Student: The target is an SMI1/KNR4 family protein from Pseudoteredinibacter: MALNEDFEEVLEALQEIAERVPVPLDLPEHDDLVDIEEAILLPIPPIYRDFLLHASDLIIGSLEPATAADPSSHSYLADMAPEAWQRGLSRELLPICPCPEGYYAVNQDDEIVLWHFDGNTEEAAESIWHWARDIWANS

The starting design is a minibinder of 64 residues: NSNLSPEELKRRVYEALAEYGKKHPEFAAILARLFEDYRKRYFDKGDDARFSAIARKYLKFLNA

Computed backbone of the complex, before any changes:
Amino acid sequence: MALNEDFEEVLEALQEIAERVPVPLDLPEHDDLVDIEEAILLPIPPIYRDFLLHASDLIIGSLEPATAADPSSHSYLADMAPEAWQRGLSRELLPICPCPEGYYAVNQDDEIVLWHFDGNTEEAAESIWHWARDIWANS
Amino acid sequence: NSNLSPEELKRRVYEALAEYGKKHPEFAAILARLFEDYRKRYFDKGDDARFSAIARKYLKFLNA
Repeated sequence: MALNEDFEEVLEALQEIAERVPVPLDLPEHDDLVDIEEAILLPIPPIYRDFLLHASDLIIGSLEPATAADPSSHSYLADMAPEAWQRGLSRELLPICPCPEGYYAVNQDDEIVLWHFDGNTEEAAESIWHWARDIWANS
Repeated sequence: NSNLSPEELKRRVYEALAEYGKKHPEFAAILARLFEDYRKRYFDKGDDARFSAIARKYLKFLNA
């Protein structure tokens, strides 16, 4: 599926700043995302799905968002989600990235919150692409 | 319960979704639509093992 034109500009900017590494990460296939949804029993909302398909191979700054291609990765979404839920993240939210304070997470409307380990939740971004542009790119 | 048939597991998931939906109607609807995809993909195609595994995951969450 083609990426939204507005988000395509964000992706290009992220790619320009991404770290080059000797063993690059892989992007998932659509079937990898089906496997994750079956494991966690929660739909991946469409904008987050597009991010995973196009940008989850990028390494930027200090934040390590979820990945979807390699089940053995420490950042694999199907492992991250149950871990975040066990720590107290609402079962209705899907994590996108751990941080020192808690987790950035997405609701089923593709809106991003920051859930703190102390239980506080605050709005963080309109979508994961806005989060990537404004927060991830500056981490 | 390993002795439950896929048909009985299916029925129990629908019952659990209805009960869960009394407090969480919007989220229950999302989970129900996802469950319908698994019914079509596995139960309707005779993949009883895969369907039963998924149904048991649903019951574990919904009855927690």

Where do they meet?

Tutor: Every structure and outcome here is predicted, with no binding measurements behind it. The target offers an acidic helical stretch containing D31, V34, D35, E37 and E38, followed by a nonpolar loop segment, L41, L42 and P43. Its loop residues R91, E92 and Q108 lie nearby. The binder faces this site with F27, I30, L34, Y38, R41 and Y42 from helix 2, and I54, K57, Y58 and F61 from helix 3. Each candidate is made from the best design so far, called the reference, and compared with it.

Student: Binder Y58, in helix 3, rests against target L41. Does Y58→F strengthen the binder's hold?

Tutor: No, predicted binding stays roughly where it was, and the reference is unchanged. F58 still rests on target L41, which suggests that the ring makes this contact and the hydroxyl adds little.

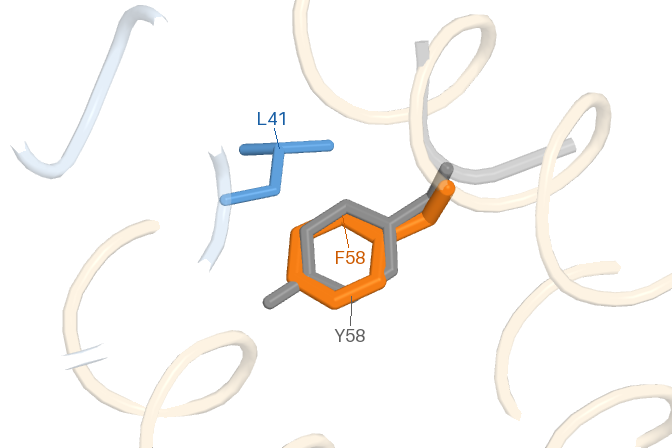
Y58→F beside target L41, with the old side chain gray, the new one orange and target residues blue. Throughout, dashed lines are the polar contacts of just the one model drawn; a bond that most other predictions lack is treated as absent in the text.

Student: Binder L31, in helix 2, only grazes target L41. Does L31→M make the binder stick better?

Tutor: No, computed binding is about the same, so the edit is not kept. M31 does settle against target L41, but that fuller contact brings no evident benefit in this design.

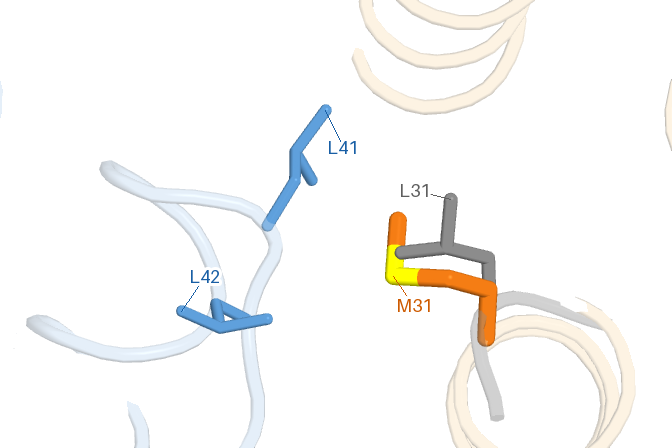
L31→M with target L41 and L42.

Student: Binder F27, in helix 2, lies against target L42 and E92. Is F27→L tolerated without loss of affinity?

Tutor: Yes, and predicted affinity even improves greatly. This candidate becomes the reference. L27 keeps contact with target E92 and meets R91 in place of L42, while binder K57 comes away from target L41. Arginine and glutamate have nonpolar carbons beneath their charged tips, and leucine may fit against these better than a rigid ring does.

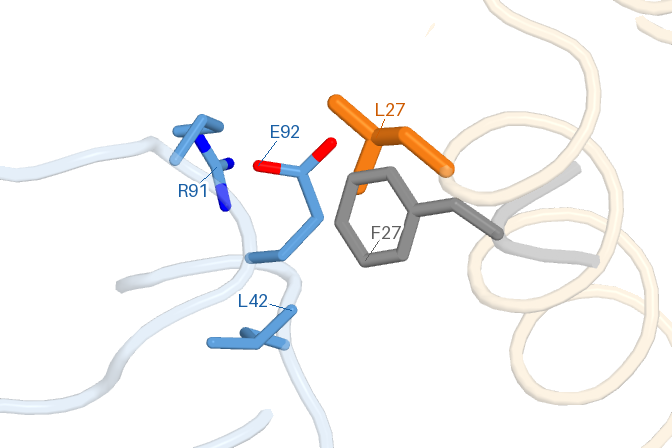
F27→L with target L42, R91 and E92.

Student: Binder K57, in helix 3, now hydrogen bonds to the backbone of target E38. Does K57→R strengthen binding?

Tutor: No, predicted binding gets weaker, so lysine stays. R57 lacks that hydrogen bond and only brushes target E38 and L41. Binder L31 gains contact with target L41, and binder R50 forms a salt bridge with target D35, but these apparently do not compensate. The charge is unchanged, so arginine's broader tip may simply suit this spot less well.

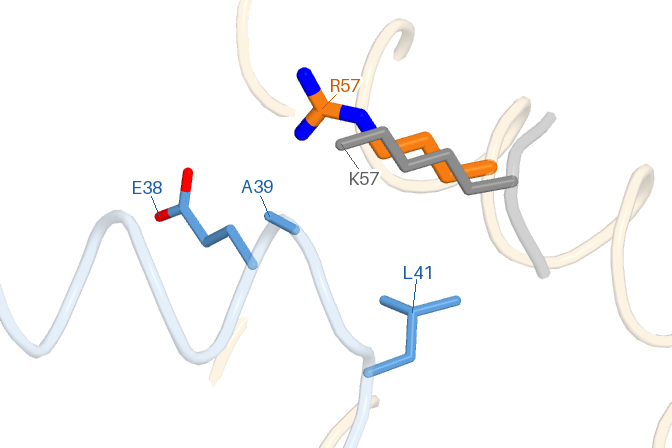
K57→R with target E38, A39 and L41.

Student: Binder I30, in helix 2, touches target P43 and Q108. Does I30→V give a better grip?

Tutor: No, it makes modelled binding worse, and the reference keeps isoleucine. V30 touches the same two residues, and binder R50 again pairs with target D35, so the contacts do not explain the loss. Perhaps valine, one carbon smaller, fills the space less snugly.

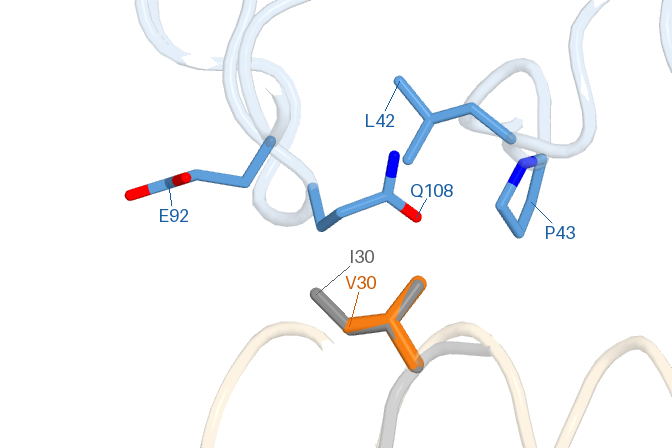
I30→V with target L42, P43, E92 and Q108.

Student: Binder Y58 still leans on target L41. Now that the binder carries L27, is Y58→F tolerated?

Tutor: Yes, with predicted affinity about unchanged, so the reference stands. F58 holds the contact with target L41, although binder Y38 loses its hydrogen bond to the backbone of target E37. The hydroxyl at position 58 looks dispensable in both backgrounds.

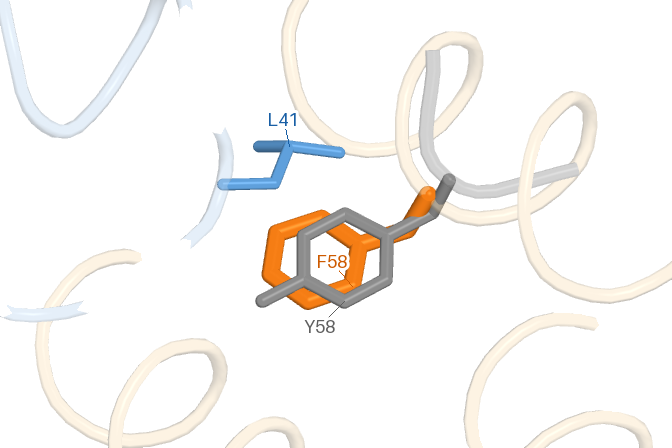
Y58→F in the binder carrying L27, beside target L41.

Student: Binder Y38, in helix 2, lies against target E38 and hydrogen bonds to the backbone of target E37 and E38. Does Y38→L strengthen the hold?

Tutor: Yes, it strengthens predicted binding, and this candidate is the new reference. L38 gives up the hydrogen bonds but stays against target E38. Binder L31 now meets target L41, binder L34 meets target E37, and binder R41 meets target V34 while losing its salt bridge to target E38. The smaller side chain may let helix 2 seat better, with the added packing outweighing the lost polar contacts.

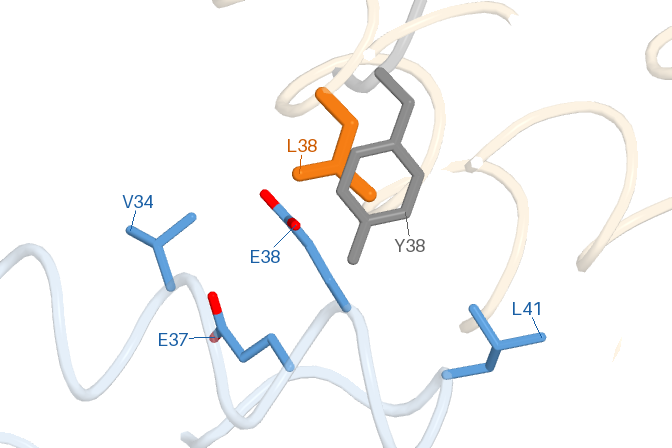
Y38→L with target V34, E37, E38 and L41.

Student: Binder Y42, in helix 2, both touches target E38 and hydrogen bonds to it. Does Y42→T make the binder stick better?

Tutor: No, expected binding stays roughly level, and tyrosine remains. T42 has no lasting contact with the target, so the tyrosine's interactions seem to add little overall. A hydrogen bond can be worth little when water could satisfy both partners equally well.

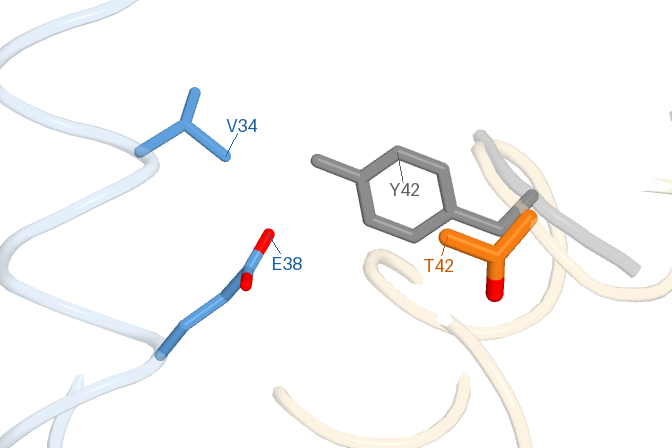
Y42→T with target V34 and E38.

Student: Binder L31 now sits against target L41. Is L31→W tolerated without loss of affinity?

Tutor: No, predicted affinity falls sharply, and the edit is dropped. W31 hydrogen bonds to the backbone of target L41 and reaches target R91. However, binder L27 loses its contact with R91, and binder L34 loses target E37. The bulky ring probably makes its own contacts at its neighbours' expense.

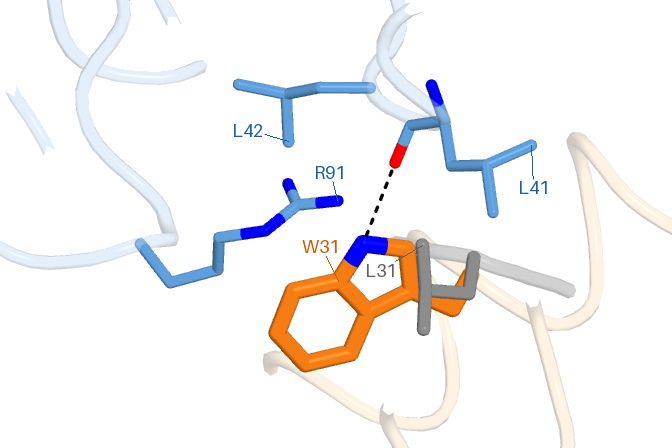
L31→W with target L41, L42 and R91.

Student: Binder L27 nestles against target R91 and E92. Does L27→V strengthen binding?

Tutor: No, computed binding gets much weaker, so leucine stays. V27 just skims target E92 and no longer meets R91. Valine is shorter and branches next to the backbone, so it probably cannot reach the surface that leucine covers.

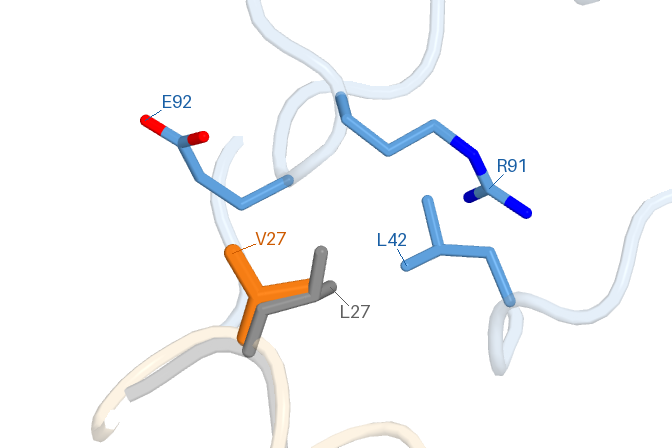
L27→V with target L42, R91 and E92.

Student: Starting from that same leucine against target R91 and E92, does L27→Y improve the grip?

Tutor: No, it makes predicted binding far worse, and the reference holds. Y27 touches target L42, R91 and E92, and hydrogen bonds to R91 and the backbone of target L41. Binder F61 also gains contact with that L41. Against this, binder E26 comes close to the similarly negative target E92, and binder K57 loses its backbone bond to target E38. With phenylalanine also well behind leucine, an aromatic ring seems to fit poorly here, however many contacts it makes.

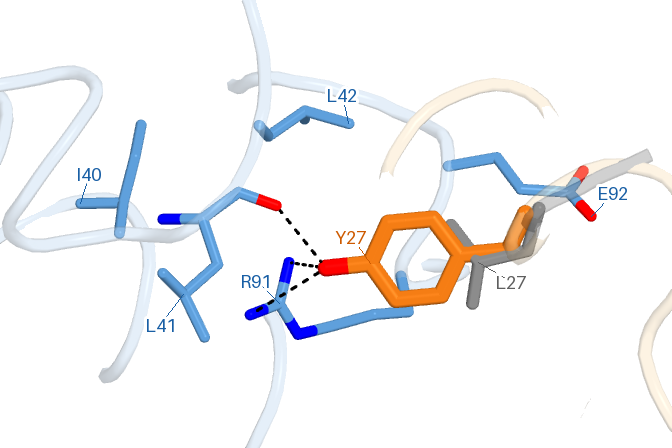
L27→Y with target I40, L41, L42, R91 and E92.

Student: Binder R50, in helix 3, forms salt bridges with target D35 and E38. Is R50→L tolerated?

Tutor: No, the modelled loss of affinity is large, so arginine is retained. L50 finds no stable partner, the binder shifts on the target, and binder I54 parts from target E38. The long, positive side chain likely anchors helix 3 to the acidic stretch, which leucine cannot do.

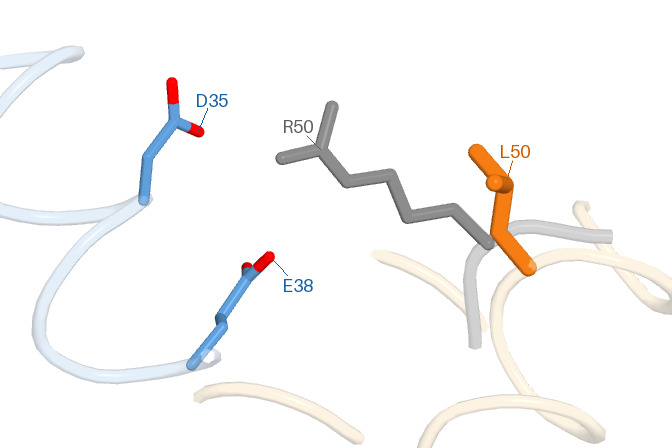
R50→L with target D35 and E38.

Student: Binder L34, in helix 2, contacts target E37, L41, L42 and P43. Does L34→H strengthen the hold?

Tutor: No, predicted binding weakens, and the edit is set aside. H34 keeps the other partners but loses target L42. Binder L31 leaves target L41 as binder F61 gains it, and binder E26 approaches the like charge of target E92. A flat, polar ring is probably a poorer match for this largely nonpolar patch.

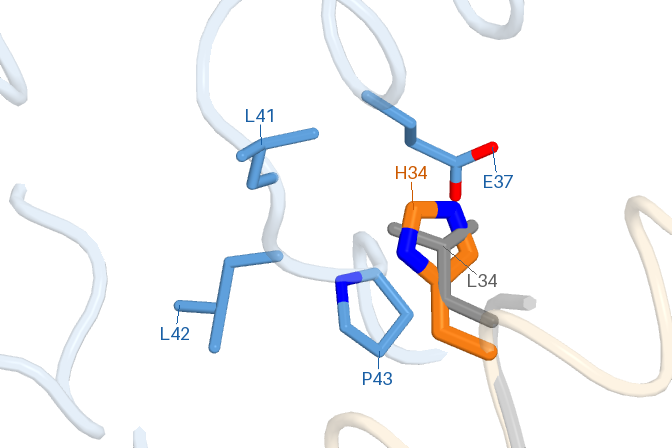
L34→H with target E37, L41, L42 and P43.

Student: Binder P6, in helix 1, has no consistent contact with the target. Does P6→A make the binder stick better?

Tutor: No, computed binding stays about where it was, and so does the reference. A6 makes no consistent contact either, which fits a position away from the interface.

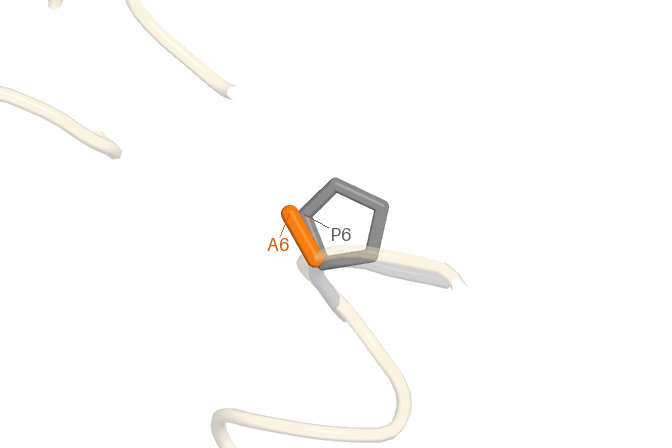
P6→A, with no target residue near enough to draw.

Student: Back at binder L34, against target E37, L41, L42 and P43, is L34→V tolerated without loss of affinity?

Tutor: No, predicted affinity drops steeply, and leucine stays. This candidate cannot be placed reliably on the target, so its contacts are unknown. Valine's shorter reach or lower preference for helices could be responsible, but both are conjecture.

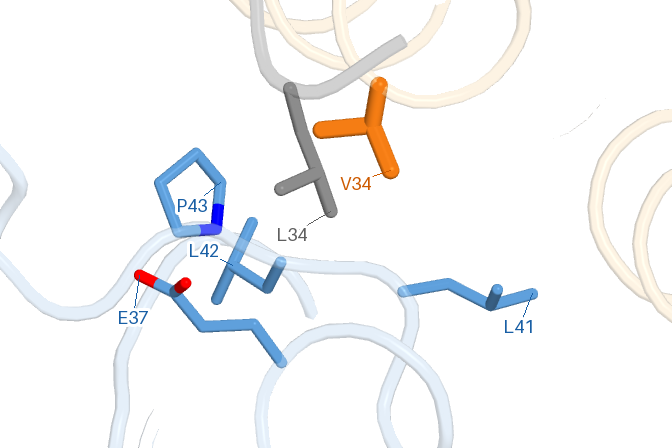
L34→V with target E37, L41, L42 and P43.

Student: In the reference, binder K57 bonds to the backbone of target E38 and also lies along target L41. Does K57→W strengthen binding?

Tutor: No, binding is expected to be far weaker, so the edit is not kept. No trustworthy bound arrangement emerges to show why. Taken with the arginine result, it suggests that this position prefers lysine's slim chain and compact tip.

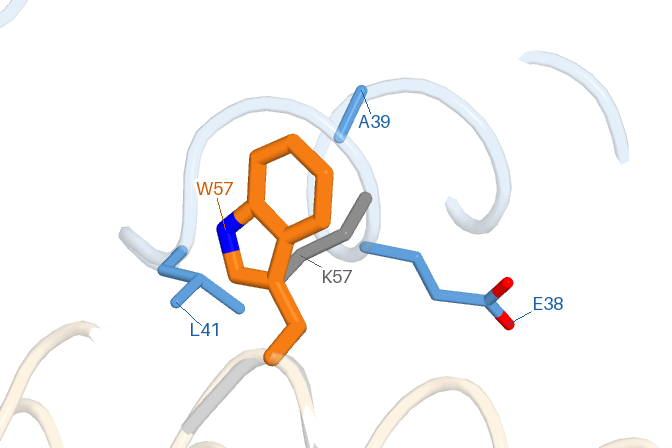
K57→W laid onto the reference's pose, with target E38, A39 and L41.

Student: Binder L31 rests on target L41, and the reference now carries L27 and L38. Does L31→M make this binder stick better?

Tutor: Yes, it improves predicted binding, and the candidate becomes the reference. M31 stays on target L41, and binder I30 gains contact with target L42. Flexible methionine may let its neighbours settle where tryptophan disturbs them. The same edit is neutral in the starting design, so its benefit appears to depend on F27→L, Y38→L or both; these candidates cannot tell us which.

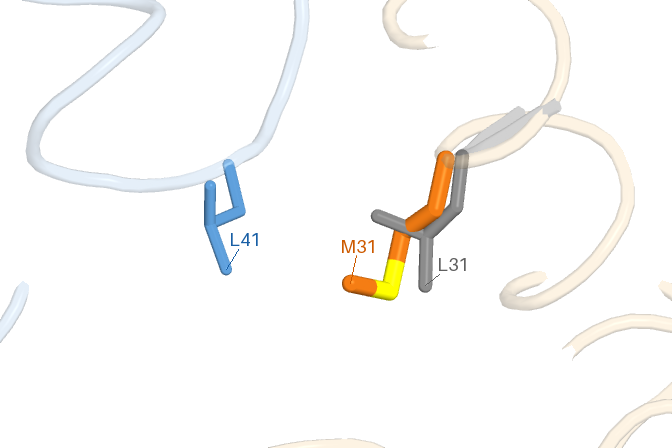
L31→M in the binder carrying L27 and L38, beside target L41.

Student: Binder I54, in helix 3, presses against target E38. Is I54→H tolerated?

Tutor: No, much of the predicted affinity is lost, and isoleucine remains. H54 still touches target E38 and adds a hydrogen bond to it. Binder R41 regains its salt bridge to that glutamate, while binder R33 loses a hydrogen bond to target Q108. These changes do not readily explain so large a loss, though partly burying a polar ring may be costly.

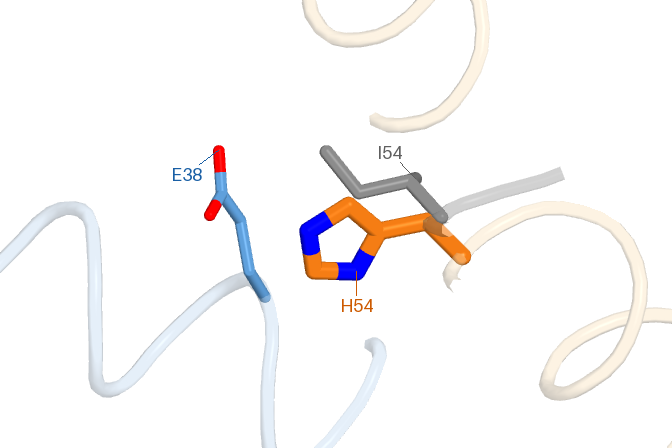
I54→H with target E38.

Student: Which design comes out best overall?

Tutor: The one carrying F27→L/L31→M/Y38→L. Its predicted binding is far better than that of the starting design, and its interface is modelled with confidence. Its sequence is: NSNLSPEELKRRVYEALAEYGKKHPELAAIMARLFEDLRKRYFDKGDDARFSAIARKYLKFLNA

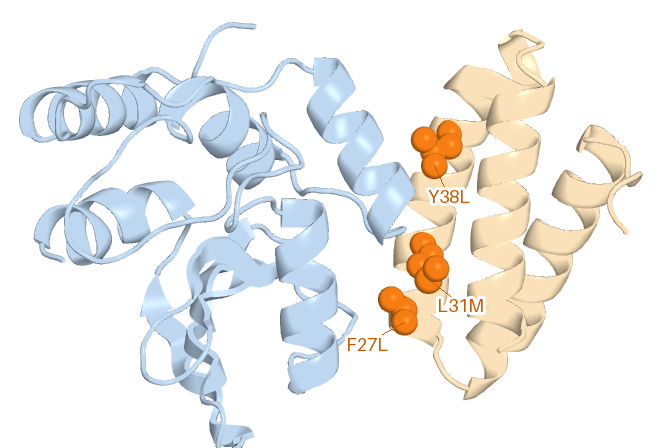
The whole final complex, with the target pale blue, the binder pale orange and the side chains that differ from the start as orange spheres.

Student: What does this target want from a binder?

Tutor: The predictions favor medium-sized, nonaromatic, nonpolar side chains along binder helix 2. That means L27 against target R91 and E92, I30 against target L42, P43, E92 and Q108, and L34 against target E37 and the nonpolar loop segment. Binder L38 suits the flank of target E38, and with L27 and L38 present, methionine is preferred at binder position 31, against target L41.

On helix 3, they favor a positive R50 to pair with target D35 and E38, a nonpolar I54 against target E38, and a slender K57 beside target L41. Binder positions 6 and 42 and the hydroxyl of Y58 look more forgiving, at least for the replacements tried.

The predictions argue against shortening binder positions 27, 30 or 34 to valine, putting aromatic rings at 27 or tryptophan at 31, placing histidine at 34 or 54, exchanging K57 for arginine or tryptophan, and trading R50 for leucine. Extra hydrogen bonds do not rescue the rings tried at 27, 31 and 54. Overall, the models favor side chains sized to pack together across the site, with a positive anchor on the target's acidic helix.